The nanobody covers a patch of ClpS, the ATP-dependent Clp protease adapter protein from Prevotellaceae, where an acidic loop runs beside helices carrying methionines, a valine and a histidine. Every effect described here rests on how a model rates the interface, so structures and outcomes are both computed, not measured.

Target sequence: MAQGQTAVKERQDLEIKKPKRYQVLLHNDDVTPMEFVVDILYTCFFKAAEESNAIMLKAHREGKASVGIYSYDVAKSKVEKARRKIDKAKYPLEFTIEPV

Starting nanobody: EVQLVESGGGLVQPGGSLRLSCAASGGTLSGYTMGWFRQAPGKEREFVAAIKWSDGSTAYADSVKGRFTISADNSKNTAYLQMNSLKPEDTAVYYCAKAKSFQILDWGQGTLVTVSS

Here is the predicted structure of the unmutated complex.
Amino acid sequence: MAQGQTAVKERQDLEIKKPKRYQVLLHNDDVTPMEFVVDILYTCFFKAAEESNAIMLKAHREGKASVGIYSYDVAKSKVEKARRKIDKAKYPLEFTIEPV
Amino acid sequence: EVQLVESGGGLVQPGGSLRLSCAASGGTLSGYTMGWFRQAPGKEREFVAAIKWSDGSTAYADSVKGRFTISADNSKNTAYLQMNSLKPEDTAVYYCAKAKSFQILDWGQGTLVTVSS
Repeated sequence: MAQGQTAVKERQDLEIKKPKRYQVLLHNDDVTPMEFVVDILYTCFFKAAEESNAIMLKAHREGKASVGIYSYDVAKSKVEKARRKIDKAKYPLEFTIEPV
Repeated sequence: EVQLVESGGGLVQPGGSLRLSCAASGGTLSGYTMGWFRQAPGKEREFVAAIKWSDGSTAYADSVKGRFTISADNSKNTAYLQMNSLKPEDTAVYYCAKAKSFQILDWGQGTLVTVSS
């Protein structure tokens, strides 16, 4: 009774991989008011004022700064919420999602 | 202290073009981002376009993409806004701004653009 066991064996050795992580990046534009950027970072990404200032300074200095690291679905959800608020206010502020 | 002076506003028919200038005096624009904002009667001031002086990168409001072009001339310490295919909803006072680190540091006095038949 070897036939059934041989067929089952051929399907197995899937490699288990760690969940892929994504970073959200804030891009510098210099013109979006700091109060609005802080509001987005607080309401969408849960960053307090001190951390928000550090993120904005890094974005100014380096062109972009990491806001946080999330699963793709969480990053997408947070960025879409931020984009709706930004689009309503008509600012050029931009967030992107990149693999870590 | 830098002073920003806009010019080039006026009355134009729908479909027409205007070029706005923003000349800076009393300081350099090097290291800053220059922006154009506008305010229509009864509305809040809104972003139009920006250019980063160091690398020429630009951003535009969705309502003006493809119609407006921002540019910079370092030798004249001047930023420009070329406005094509103008519409009545573009009627506003246009303000030039100097910005850095998510902060507007200086505003111009504004120039009126009226788009009407």

Numbering is sequential along each chain, without an antibody scheme. Initially, the binder's CDR3 residues A99 to I104 lie across target D30, V31 and the neighbouring helices, while CDR1 contributes T33. From the binder's framework, E46 forms a salt bridge with target K90, and F47 rests against target V31 and P92. Each variant is built from, and compared with, the best design so far, called the reference.

## Variant 1: S101D+F102K+I104L

Binder S101 hydrogen bonds to target D30 and H60, F102 sits among target T32, M34, V37 and M56, and I104 touches target V31. S101D+F102K+I104L is predicted to weaken binding greatly. No reliable pose emerges. Putting lysine among nonpolar side chains and aspartate near an acidic loop could both be costly, but their effects cannot be separated.

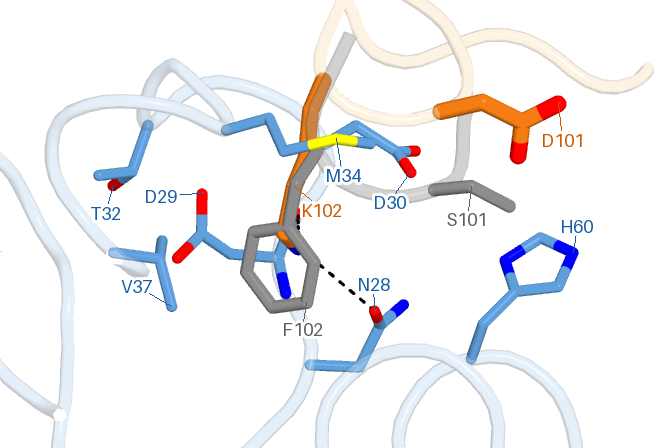
F102K and S101D near target D30, M34, V37 and H60, with old side chains gray, new ones orange and target residues blue. Only one of the repeated predictions is pictured each time, with dashes for its possible hydrogen bonds; the text follows the consensus of the predictions, so the two can differ.

## Variant 2: T33Y+A99L

Both edits enlarge small binder residues: T33 hydrogen bonds to target D30, and A99 lies against target D30 and V31. The binder with T33Y+A99L is a much weaker predicted hit than the reference. Its placement is uncertain, though crowding around the target loop is a plausible cause.

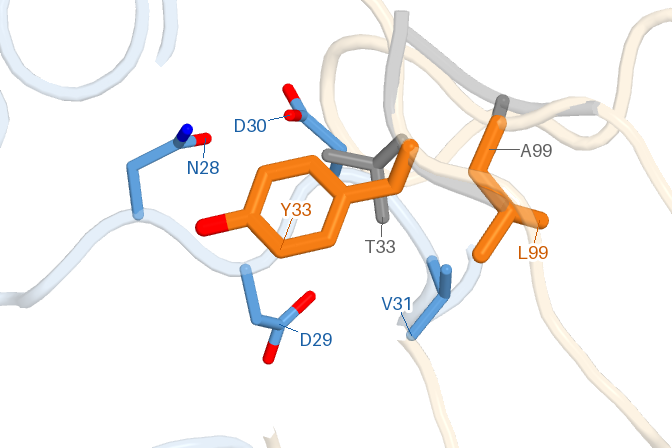
T33Y+A99L laid onto the reference pose, beside target N28, D29, D30 and V31.

## Variant 3: T33N+K100N+F102M

These edits replace the binder's T33 at target D30, K100 against target H60, and F102 in the nonpolar patch. In terms of modelled binding, T33N+K100N+F102M is a large step backward. There is no dependable pose to inspect. Methionine is hydrophobic but lacks a rigid aromatic face, which may matter, as may either asparagine.

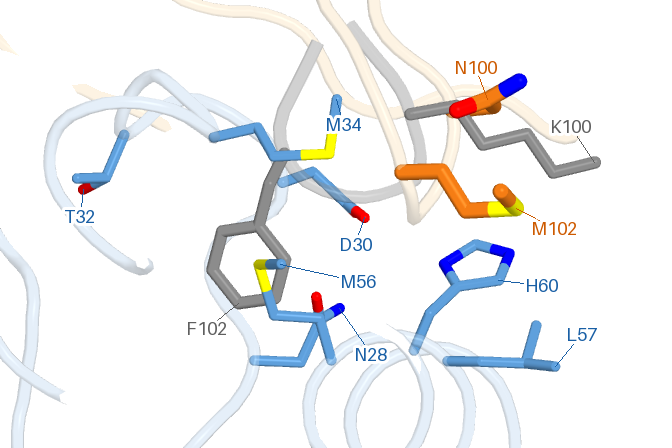
F102M and K100N overlaid on the reference pose, with target D30, M34, M56 and H60.

## Variant 4: T33Y+K100A

Tyrosine replaces binder T33, the partner of target D30, while alanine trims the lysine that leans on target H60. For the T33Y+K100A variant, predicted affinity declines sharply. The model cannot settle on a complex. T33Y is a suspect because it also appears in variant 2, but lost packing against H60 could contribute.

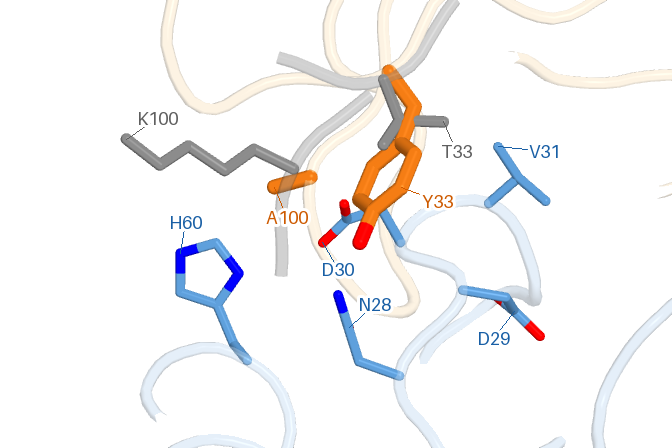
T33Y+K100A placed on the reference pose, near target D29, D30, V31 and H60.

## Variant 5: S101R

Binder S101 makes a backbone hydrogen bond to target D30, and both touches and hydrogen bonds to target H60. S101R strengthens predicted binding and becomes the reference.

Arginine keeps the backbone bond and the packing but loses the hydrogen bond to H60, so that bond appears dispensable. Elsewhere, binder E46 now also presses against target K90. A positive charge near the acidic loop might help, although no new salt bridge appears.

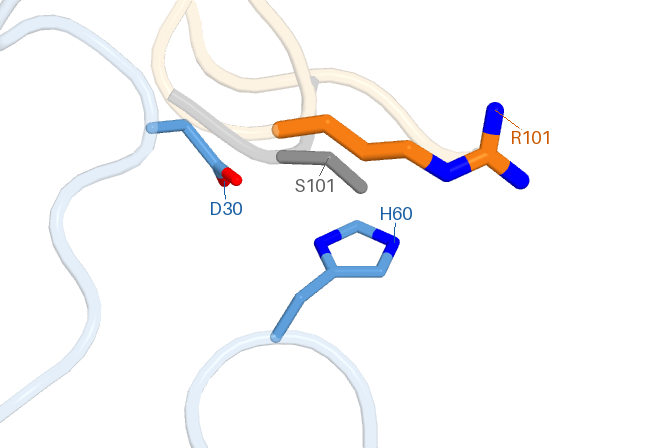
S101R beside target D30 and H60.

## Variant 6: I104W

In the new reference, binder I104 only grazes target V31. With I104W, the binder is expected to be a far weaker hit. No trustworthy pose results. Since the edit stands alone, tryptophan is responsible, perhaps because its bulk does not fit here or alters the shape of CDR3.

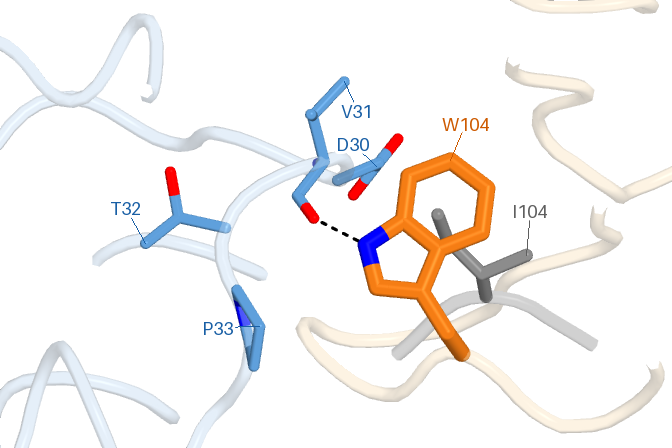
I104W with target D30, V31, T32 and P33.

## Variant 7: T33Y+A99S

This pair changes binder T33, bonded to target D30, and adds a hydroxyl to A99, which meets target D30 and V31. T33Y+A99S is a major step backward in computed binding. The complex is too uncertain to read contacts from. Serine is a milder change than leucine, which adds to the suspicion around T33Y without isolating it.

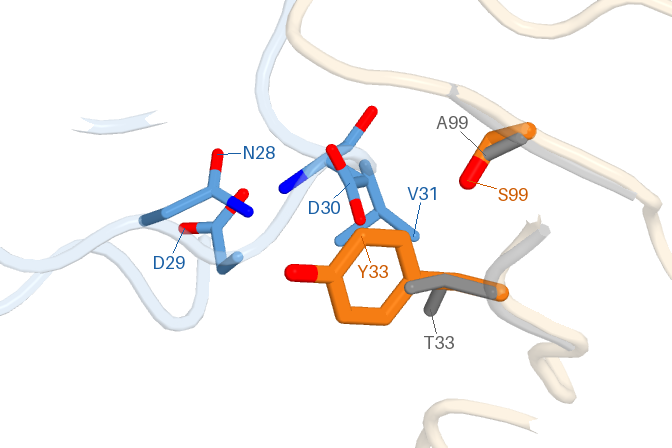
T33Y+A99S superimposed on the reference pose, next to target N28 through V31.

## Variant 8: A99L+K100A+R101S

Three consecutive binder residues change: A99 against target D30 and V31, K100 against target H60, and R101, which reaches both D30 and H60. For A99L+K100A+R101S, expected affinity falls steeply, and no convincing pose remains. Restoring serine undoes an earlier gain, while leucine may crowd the loop and alanine may leave H60 less covered.

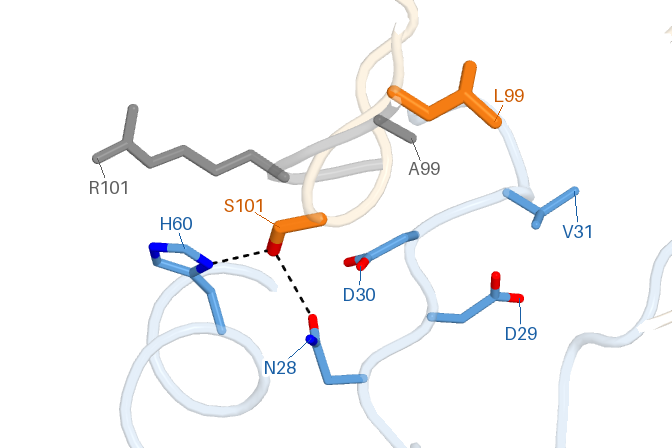
R101S and A99L near target D30, V31 and H60.

## Variant 9: F102T+I104V

Binder F102 nestles among target N28, T32, M34, V37 and M56, whereas I104 just brushes target V31. Shrinking both with F102T+I104V is predicted to weaken binding severely. The model offers no firm placement. Losing the ring seems the likelier cause, since threonine could fill little of the space it leaves.

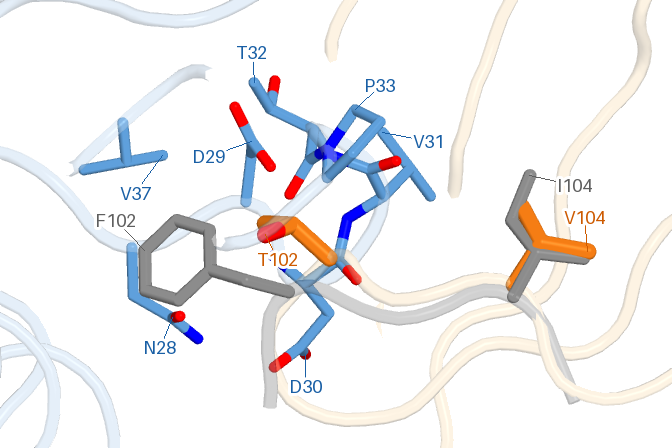
F102T+I104V laid onto the reference pose, with target N28, V31, T32 and V37.

## Variant 10: G31D+K100Y

Binder G31 in CDR1 has no consistent target contact, and K100 lies against target H60. The binder with G31D+K100Y is a stronger predicted hit, so both edits join S101R in the reference.

Y100 still rests on H60, and binder K52 gains a hydrogen bond to that histidine's backbone. Binder D31 finds no steady partner. An aromatic ring may suit the histidine better than a flexible lysine does, but an indirect effect of G31D remains possible.

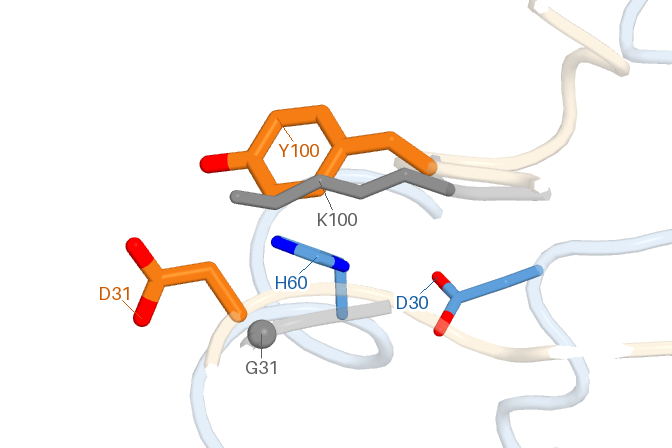
K100Y and G31D, shown with target D30 and H60.

## Variant 11: A50F+A99M+I104V

All three binder positions border target V31: A50 in CDR2 skims it, I104 packs against it, and A99 touches both it and target D30. For predicted binding, A50F+A99M+I104V is a large step down. The pose becomes unreliable. Replacing two alanines with bulky residues could overfill the space around V31, though the valine edit may also contribute.

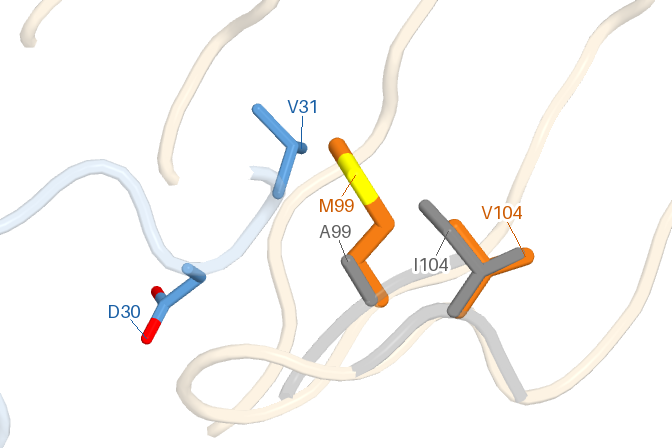
A99M and I104V overlaid on the reference pose, beside target D30 and V31.

## Variant 12: F102L

Binder F102 contacts target N28, D30, T32, M34, V37 and M56, and its backbone pairs with those of D30 and M34. For the F102L variant, computed affinity drops sharply, leaving no credible pose. This single edit suggests that hydrophobicity alone is insufficient here. Leucine probably lacks the reach and flat surface that the pocket needs.

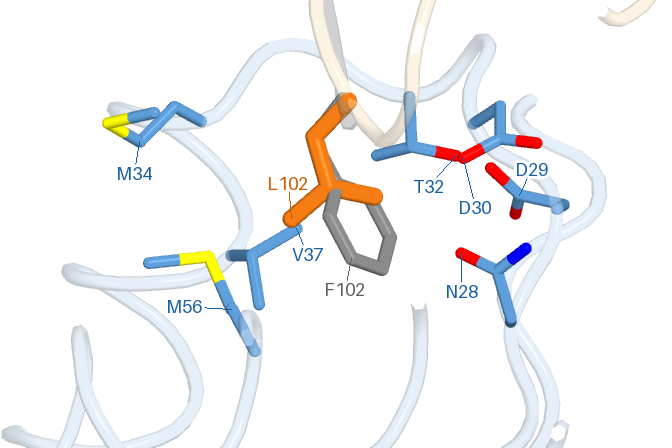
F102L placed on the reference pose, among target N28, T32, M34, V37 and M56.

## Variant 13: T33N+Y100V+R101K

Binder T33 and the backbone of R101 hydrogen bond to target D30, while Y100 and R101 lean on target H60. T33N+Y100V+R101K greatly weakens modelled binding. The new contacts cannot be established. Keeping position 33 polar and position 101 positive is evidently not enough, perhaps because threonine's geometry or tyrosine's ring matters.

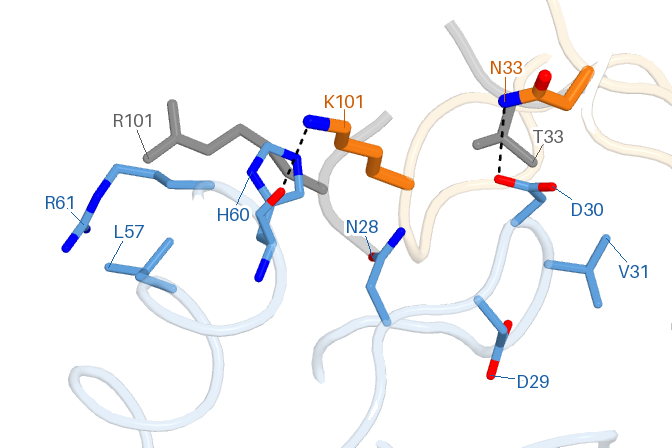
R101K and T33N with target D30, V31, H60 and R61.

## Variant 14: Y100F+R101A+F102L

Here binder Y100 and R101, both against target H60, change along with F102 in the pocket. The binder with Y100F+R101A+F102L is modelled as a much weaker hit, with no well-defined pose. F102L alone already causes a large loss, so this says little about the tyrosine hydroxyl or the arginine.

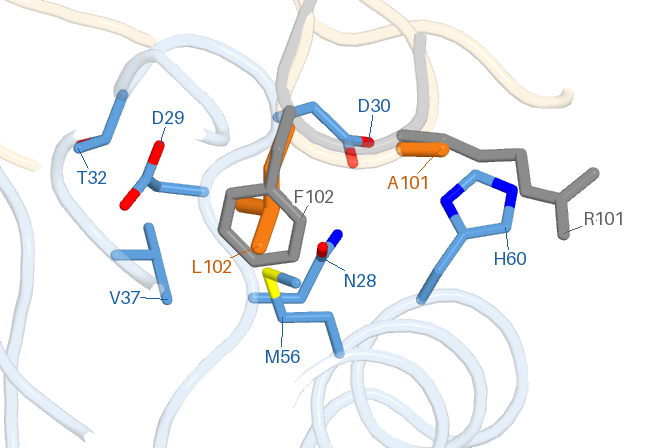
F102L and R101A near target D30, T32, V37, M56 and H60.

## Variant 15: D31G+R101S+F102W

Two edits restore starting residues: binder D31 has no stable contact, and R101 meets target D30 and H60. The third enlarges the F102 ring beside target M34, V37 and M56. In terms of predicted binding, D31G+R101S+F102W is an improvement, and it becomes the reference.

W102 keeps the backbone bonds to target D30 and M34, extends its packing to target L26, D29 and L93, and hydrogen bonds to the backbone of target M56. Binder S101 retains the contacts R101 made, and G31 still has no steady partner. Tryptophan is the likely driver, since its indole can fill more of the pocket and offers an NH donor, but the accompanying reversions prevent firm credit.

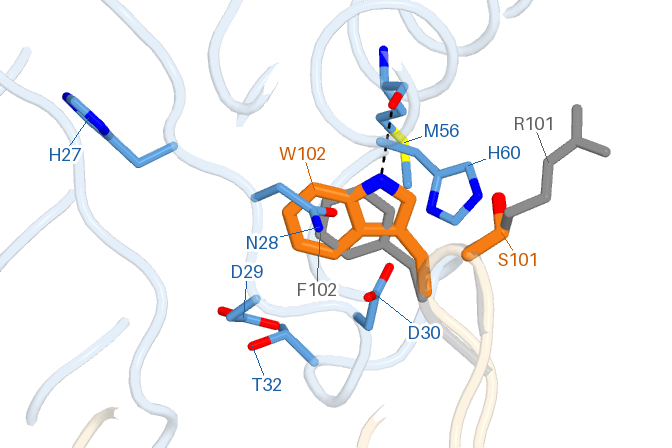
F102W and R101S with target N28, D29, D30, M56 and H60.

## Variant 16: K52V+S101T+W102L

Binder K52 now makes only glancing contact with target H60, S101 meets target D30 and H60, and W102 fills the pocket. For K52V+S101T+W102L, predicted affinity declines steeply. The binder cannot be placed with confidence. Leucine at 102 again offers the simplest explanation, leaving the other two edits unresolved.

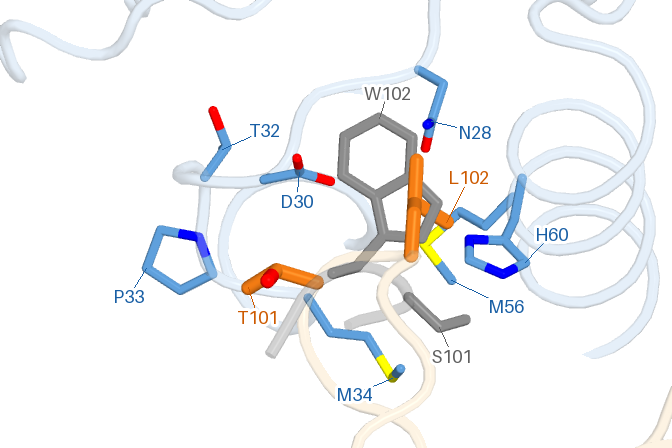
W102L and S101T beside target D30, T32, M34, M56 and H60.

## Variant 17: S101W

Binder S101 touches target H60 and bonds through its backbone to target D30. S101W is predicted to weaken binding, so the reference stays. W101 keeps both interactions and adds packing against target M34, M56 and L57, so the contacts do not explain the loss. Touching more of the target does not guarantee a better prediction.

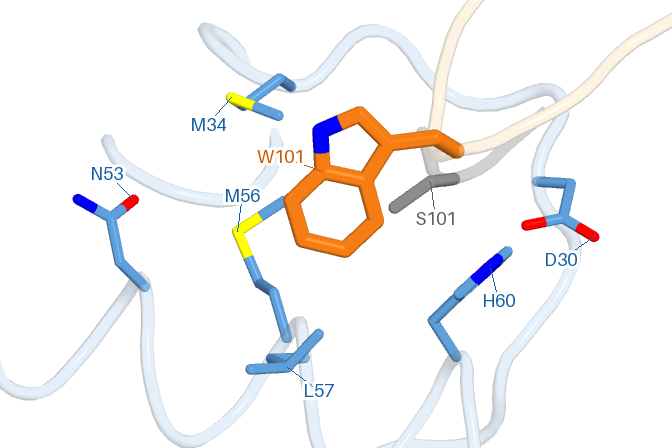
S101W among target D30, M34, M56, L57 and H60.

## The resulting design

Variant 15 is the best overall, with far better predicted binding than the start and a confidently modelled interface. Because binder positions 31 and 101 revert, its net change is just K100Y+F102W.

Final sequence: EVQLVESGGGLVQPGGSLRLSCAASGGTLSGYTMGWFRQAPGKEREFVAAIKWSDGSTAYADSVKGRFTISADNSKNTAYLQMNSLKPEDTAVYYCAKAYSWQILDWGQGTLVTVSS

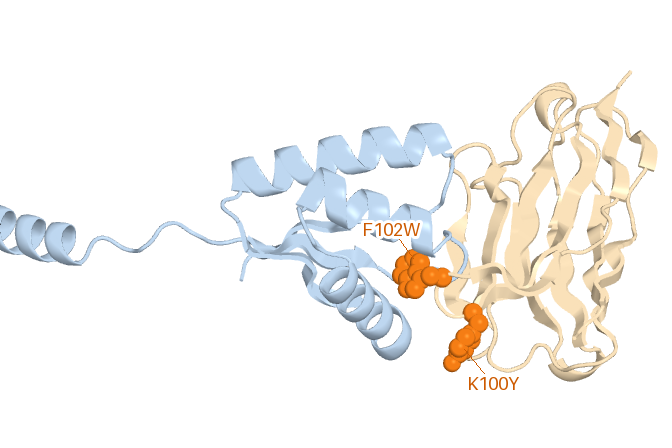
The whole final complex, with the target pale blue, the binder pale orange and the K100Y and F102W side chains as orange spheres.

## What this target wants

The predictions favor a large aromatic residue at binder position 102, in the pocket lined by target T32, M34, V37 and M56. Tryptophan features in the best design, reaching target L26 and L93 and bonding to the M56 backbone. Leucine is strongly disfavored even as a lone edit, and every combination containing lysine, methionine or threonine here fares badly.

Beside target H60, the favored design has binder Y100, which both packs against and hydrogen bonds to the histidine in the final model, although K100Y is never tested alone. Binder position 101 holds target D30 through its backbone and accepts serine or arginine. Arginine beats serine alongside F102 but is untested alongside W102, where tryptophan at 101 does worse than serine.

Around target D30 and V31, the predictions favor keeping the binder's small T33 and A99, along with the backbone hydrogen bonds from positions 101 to 103. Binder E46 and F47 supply the framework contacts with target K90, V31 and P92, and are never edited. Avoid tryptophan at binder position 104, and be wary of added bulk at 33 and 99, remembering that the evidence at those two positions comes entirely from combined edits.